Side-chain swaps in a nanobody against a winged helix-turn-helix regulator

The binder covers a mixed surface on a winged helix-turn-helix transcriptional regulator from Eubacteriales: a hydrophobic patch drawn largely from helices, a short strand near the N-terminus, and a rim of polar and charged loops. All structures and outcomes here are computed predictions, and none has been measured.

Target sequence: MDAARATVKKAGENVFLSQMEYRLLLMFMRNQGKVFTREEILSIVWEDSSQFLHRNTLTVYIKRLRQKLEDNPNEPEILKTIRETGYYIDR

Starting nanobody sequence: QVQLQESGGGLVQAGGSLRLSCAASGSISSRYSLTWYRQAPGKQREWVATMGRSGREFYASSVEGRFTLSRDNAKNTVYLQMNSLKPEDTAVYYCNLFQNGEEYWGQGTQVTVSS

The two are predicted to dock like this:
């Protein structure tokens, strides 16, 4: 499956995203600053929320996206967590 | 306190190029983010590209490789260089500046790409 390519440039280098990573980033970029709950993200990004969307799946994609976007994924400055609430892109 | 003025739109043939400008005036922070959106008639507004406050650039897949952000800090202006334009790029382009918890919008500039 070919990865979707919403380019992130980091020190002049392109950083390529998978299709699901891109869809997740796109949701956040369209709504920068908005805090999304896990349930909202699952509903929006996985177009049909009917099954197979495990809580751990979102956590994995957040981690992967941070690895591609952040200088230090363990201290994110872009894709942030609001404890017990959800995630947002910090503007 | 911050005003945005877009410019550089116009009519261009497919395959052509345009450079949009978003000039900011007023009290501009050194750490702002600036986003380009576009909206075609009858469609929802679409995210195009963002220059984050750290200088990191983000592009929608539909424009990746064709559009390039740049910034002139002396003029408080962010540019969107649009190359290899397609009829699908036809829209009103809006810039959005965010700083210090506040959001500002320009009035938009029309881009029309003829086939």
């Amino acid at each position: 499956m070919d990865a979707a390519r919403a380019t992130v440039k980091k020190a002049g280098e392109n950083v390529f995203l998978s299709q699901m990573e891109y869809r997740l980033l796109l949701m956040f970029m369209r709504n920068q600053g908005k805090v999304f709950t896990r349930e909202e993200i699952l509903s929006i990004v996985w177009e049909d929320s009917s099954q197979f969307l495990h809580r751990n799946t979102l956590t994995v994609y957040i981690k992967r996206l941070r690895q591609k976007l952040e200088d230090n994924p363990n201290e994110p400055e872009i894709l942030k967590t609001i404890r017990e609430t959800g995630y947002y892109i910090d503007r | 306190q911050v005003q945005l003025q877009e410019s550089g739109g116009g009519l261009v043939q497919a395959g052509g190029s345009l450079r949009l400008s978003c000039a900011a005036s007023g009290s501009i922070s050194s750490r702002y983010s600036l986003t380009w959106y576009r909206q075609a008639p009858g469609k929802q507004r679409e995210w195009v590209a963002t220059m984050g406050r750290s200088g990191r650039e983000f592009y929608a897949s539909s424009v990746e490789g064709r559009f390039t952000l740049s910034r002139d800090n002396a003029k408080n202006t962010v540019y969107l260089q649009m190359n290899s334009l397609k009829p699908e790029d036809t829209a009103v382009y809006y810039c959005n500046l965010f700083q210090n918890g506040e959001e500002y919008w320009g009035q938009g500039t029309q881009v029309t790409v003829s086939s």

Residues are numbered sequentially along each chain, without an antibody numbering scheme. At the start, the binder's Trp47, Thr50 and Phe58 gather around the target's Met29. The backbone of the binder's CDR2 pairs with the target's Thr7 and Lys9, while CDR3 meets the target's Arg91. Each variant carries one swap and is compared with the baseline, the best design up to that point.

Variant 1. Leucine in place of the binder's Thr35, in CDR1, is a swap to drop: predicted binding is far worse. The threonine hydrogen-bonds to the target's Gln32, and with leucine the model finds no reliable binding arrangement. The lost hydroxyl, the added bulk or both may be responsible.

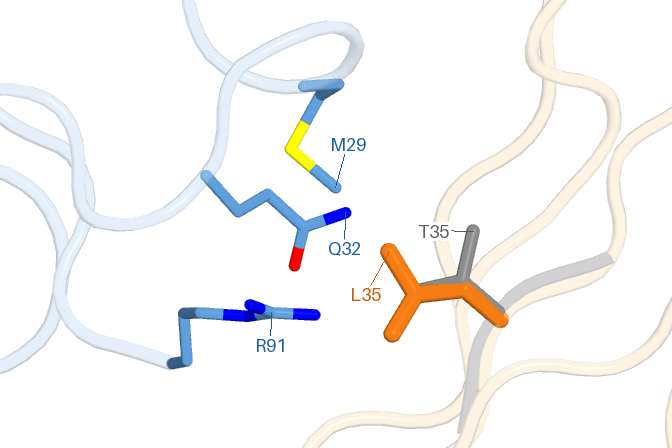
Leucine in place of Thr35, laid onto the baseline pose near Met29, Gln32 and Arg91, with the old side chain gray, the new one orange and target residues blue. Dashes in these pictures mark polar contacts in a single prediction; the text counts only contacts that most of the models share.

Variant 2. When introduced into CDR2, leucine in place of Thr50 severely impairs predicted binding. Threonine does two jobs here, resting against the target's Met29 and hydrogen-bonding to its Gln32. Leucine could offer only the greasy contact and needs more room. The complex no longer settles into a credible pose.

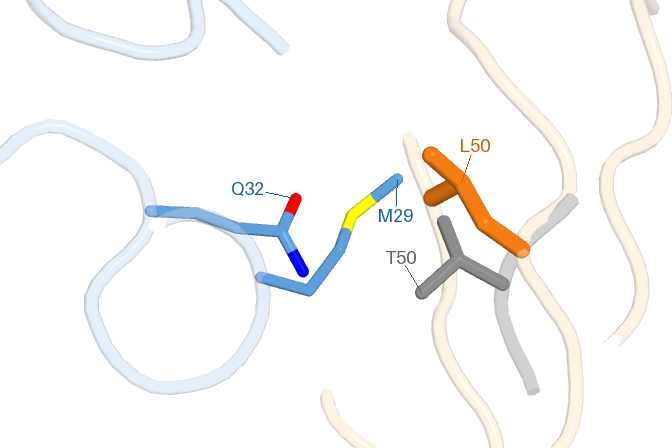
Leucine in place of Thr50, shown with the target's Met29 and Gln32.

Variant 3. With histidine in place of Thr50, the binder is expected to hold the target much less tightly. Again the pose is uncertain. Histidine can form hydrogen bonds, so polarity alone seems insufficient beside the target's Met29 and Gln32, and the ring is probably too large.

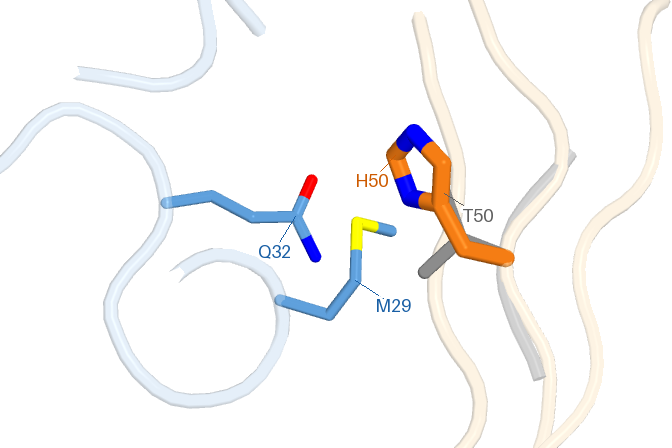
Histidine in place of Thr50, laid onto the baseline pose beside the target's Met29 and Gln32.

Variant 4. Methionine in place of Phe58, in CDR2, gives a stronger predicted binder than the baseline. Phenylalanine touches the target's Val8, Met29 and Ile78. Methionine keeps the first two, and the binder's Tyr37 gains a hydrogen bond to the target's Gln32. A flexible hydrophobic chain may let the surfaces settle together better than a rigid ring does. Met58 joins the baseline.

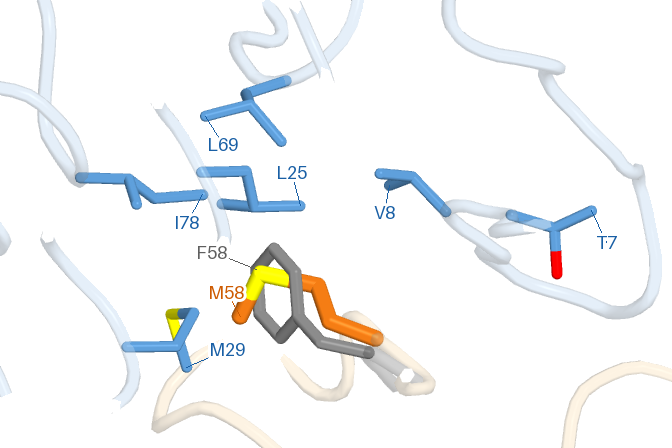
Methionine in place of Phe58, among target residues including Val8, Leu25, Met29, Leu69 and Ile78.

Variant 5. The binder is altered by threonine in place of Arg56, also in CDR2, and its modelled grip tightens greatly. Arginine lies against the target's Val8, Leu69 and Ile78, hydrogen-bonds to the Leu69 backbone and forms a salt bridge with Asp71. Threonine retains only the Ile78 contact, but its neighbours adjust. The binder's Arg31 gains a salt bridge to the target's Glu77, and Arg53 bonds to that residue's backbone. Met58 trades the target's Val8 for Leu69, while Ser61 leaves the target's Ala6. A compact, neutral residue plausibly seats the loop better, even at the cost of a salt bridge. Thr56 is carried forward.

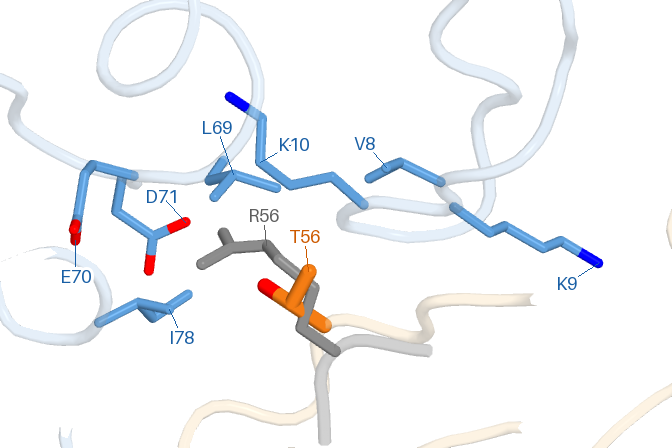
Threonine in place of Arg56, with target residues including Val8, Leu69, Asp71 and Ile78.

Variant 6. Leucine in place of Phe98, in CDR3, makes predicted binding far worse. Both side chains touch the target's Arg91, but the surrounding contacts shift. The binder's Ser33, Thr35 and Thr50 pick up contacts with Arg91, both threonines lose their hydrogen bonds to the target's Gln32, and Arg53 loses its bond to the Arg91 backbone. An aromatic face suits arginine's flat, charged end and may help hold it in position.

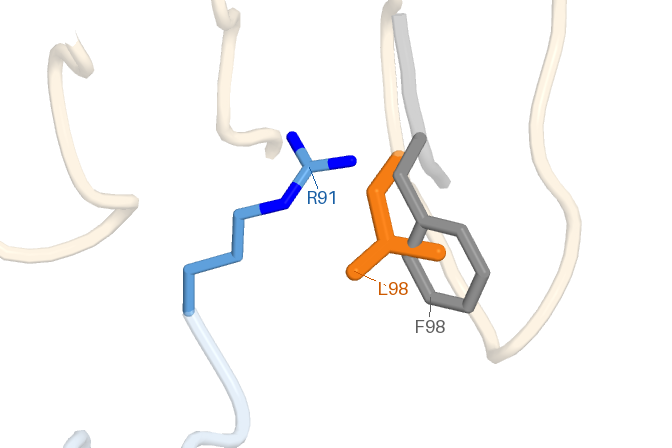
Leucine in place of Phe98, beside the target's Arg91.

Variant 7. Leucine in place of Tyr59, in CDR2, is another swap to drop, with worse predicted binding. The backbone hydrogen bond to the target's Thr7 survives, but the side chain no longer rests on that residue. The binder's Thr50 also loses its bond to the target's Gln32. The broad ring appears to support the backbone pairing in a way leucine cannot.

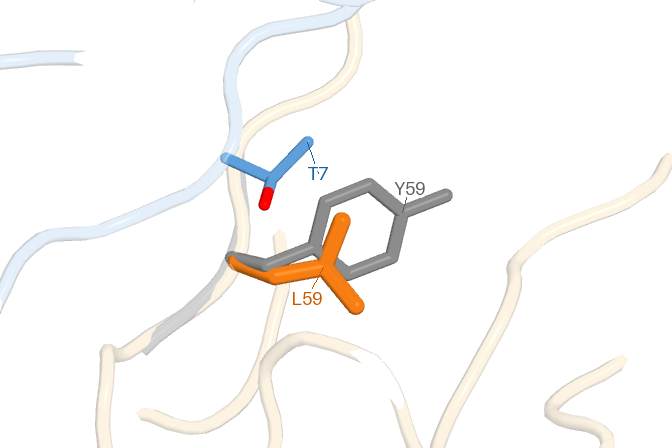
Leucine in place of Tyr59, beside the target's Thr7.

Variant 8. Introducing serine in place of Phe98 impairs predicted binding. Serine still touches the target's Arg91, but the binder's Arg53 no longer nestles against it. Like leucine, serine lacks a ring, which suggests that simply reaching this arginine is not enough.

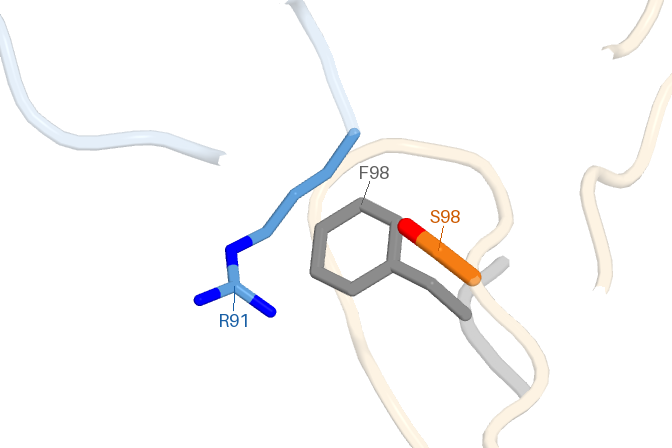
Serine in place of Phe98, beside the target's Arg91.

Variant 9. With isoleucine in place of Thr50, the binder should, by prediction, attach far less tightly. No dependable pose emerges. Isoleucine shares threonine's branching but is larger and has no hydroxyl for the target's Gln32. Together with leucine and histidine, it points to a snug site beside the target's Met29 that needs a small polar residue.

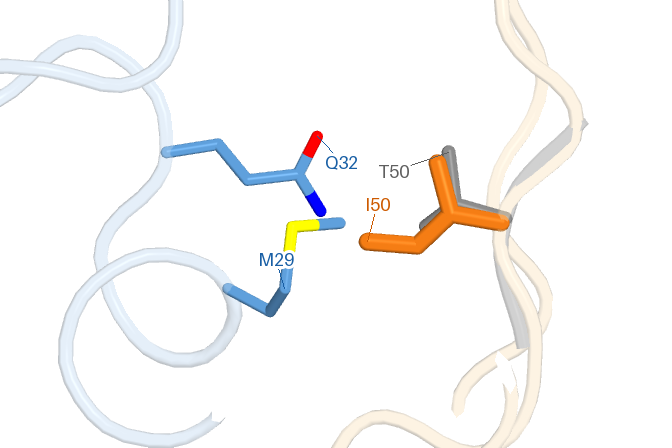
Isoleucine in place of Thr50, laid onto the baseline pose beside the target's Met29 and Gln32.

Variant 10. Aspartate in place of Thr56 gives a much weaker predicted binder than the baseline. Threonine leans on the target's Ile78, whereas aspartate leaves the complex without a convincing arrangement. Shortness alone evidently does not suffice. A carboxylate is probably unwelcome so close to the target's hydrophobic Ile78 and acidic Asp71.

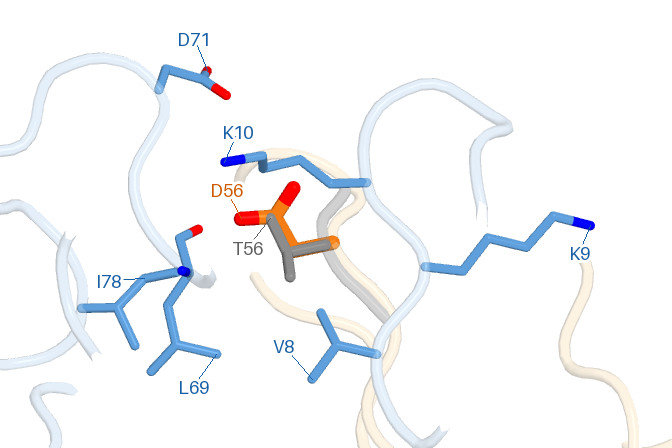
Aspartate in place of Thr56, laid onto the baseline pose near target residues including Leu69, Asp71 and Ile78.

Variant 11. The binder is altered by aspartate in place of Ser54, in CDR2, and its modelled grip loosens sharply. Serine only grazes the target's Glu77 and Ile78. Aspartate brings a negative charge close to the target's Asp71, making repulsion the likely cause. Even a lightly engaged position can be sensitive to charge.

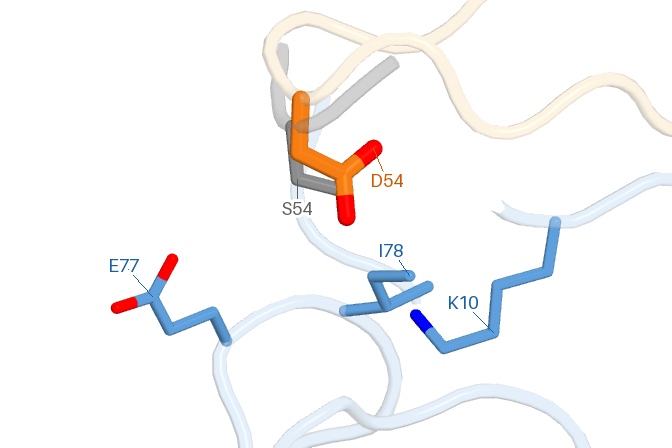
Aspartate in place of Ser54, shown with the target's Lys10, Glu77 and Ile78.

Variant 12. Histidine in place of Gly52, in CDR2, makes the nanobody a better predicted binder. Glycine has no lasting contact with the target. Histidine lies against the target's Ile78 and hydrogen-bonds to the backbone of Asp90. The binder's Ser54 now sits firmly against the target's Glu77 and Ile78, although Arg53 loses its bond to the Glu77 backbone. The ring seems to fill unused space with both a nonpolar contact and a polar anchor. His52 enters the baseline.

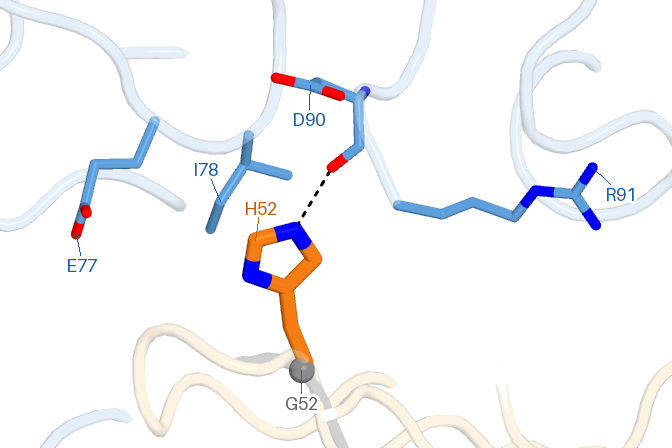
Histidine in place of Gly52, with the target's Glu77, Ile78, Asp90 and Arg91.

Variant 13. Lysine in place of Arg53, in CDR2, brings no real gain or loss in predicted binding. Lysine preserves the salt bridge to the target's Asp90, the hydrogen bond to the Arg91 backbone and the contact with Arg91 itself. It avoids arginine's close approach to the target's like-charged Lys80, but the binder's Arg31 loses its salt bridge to the target's Glu77. These changes may cancel, and Arg53 stays.

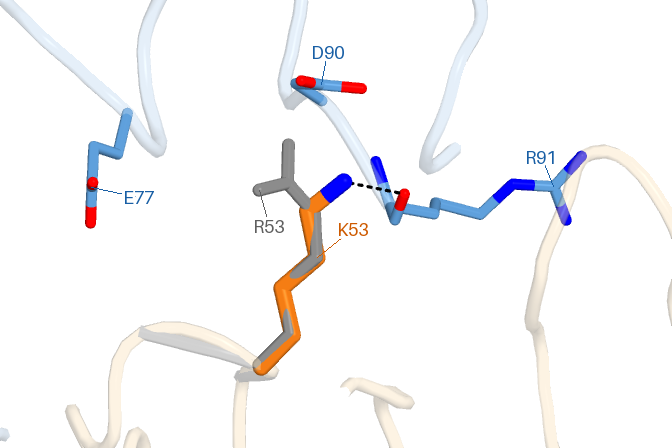
Lysine in place of Arg53, with the target's Glu77, Asp90 and Arg91.

Variant 14. Introducing phenylalanine in place of Tyr59 has little effect on predicted binding. Both the backbone bond and the side-chain contact with the target's Thr7 persist, and the binder's Arg53 gains a salt bridge to the target's Glu77 without evident benefit. Read alongside the leucine variant, this suggests that the ring matters and the hydroxyl is dispensable. The baseline keeps Tyr59.

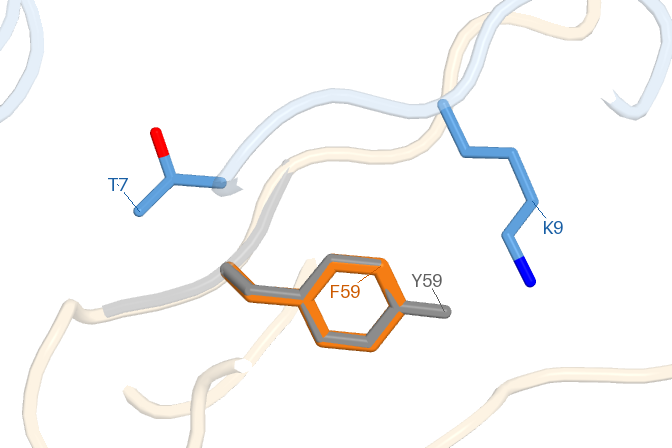
Phenylalanine in place of Tyr59, beside the target's Thr7 and Lys9.

Variant 15. With leucine in place of Phe98, now on the baseline containing His52, the binder is expected to hold the target less tightly. Leucine still touches the target's Arg91, while the binder's Ser54 slips off the target's Ile78. The penalty is milder than before. The contacts do not fully explain it, though it again fits a preference for a ring.

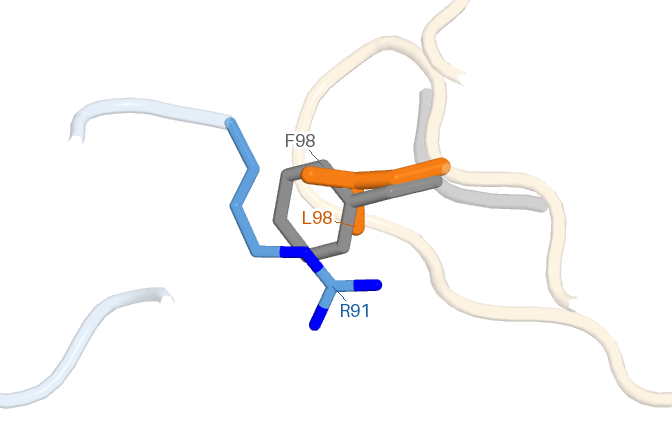
Leucine in place of Phe98, shown with the target's Arg91.

Variant 16. Tryptophan in place of Phe98 is about equal to the baseline in predicted binding. It lies against the target's Arg91 as phenylalanine does, with no other contact changing. An aromatic face appears sufficient, and enlarging it adds nothing clear. Phe98 stays.

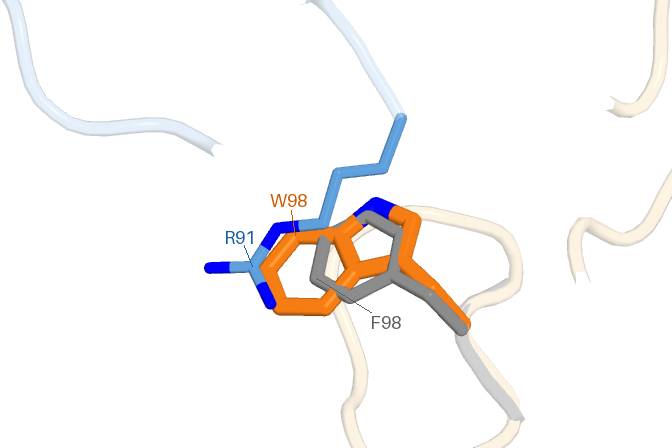
Tryptophan in place of Phe98, beside the target's Arg91.

The best design overall carries His52, Thr56 and Met58, all in CDR2. It is predicted to bind far better than the starting nanobody, and its interface is modelled with confidence. In this complex, Thr56 also hydrogen-bonds to the backbone of the target's Leu69, and Met58 touches the target's Leu25, Met29 and Leu69.

Final nanobody sequence: QVQLQESGGGLVQAGGSLRLSCAASGSISSRYSLTWYRQAPGKQREWVATMHRSGTEMYASSVEGRFTLSRDNAKNTVYLQMNSLKPEDTAVYYCNLFQNGEEYWGQGTQVTVSS

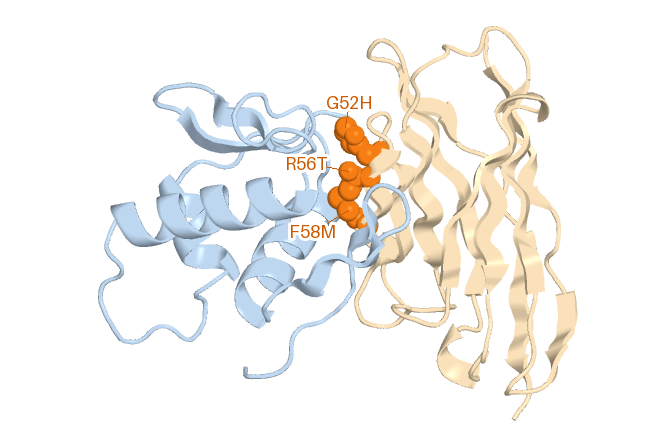
The whole final complex, with the target pale blue, the binder pale orange and the side chains that differ from the start as orange spheres.

For this target, the predictions favor a closely fitted CDR2. Over the hydrophobic patch they favor flexible methionine at binder position 58, beside the unvaried Trp47. Around the target's Ile78 they favor compact, neutral threonine at 56 and histidine at 52, which also reaches the Asp90 backbone. Threonines at 35 and 50 supply small hydrogen-bonding partners for the target's Gln32. Aromatic rings suit position 59, where the binder's backbone pairs with the target's Thr7, and position 98, against the target's Arg91. Either arginine or lysine serves at 53, opposite the target's Asp90. The predictions argue against larger residues at 35 and 50, against giving up the rings at 59 and 98, and against negative charge at 54 or 56, near the target's Asp71 and Glu77.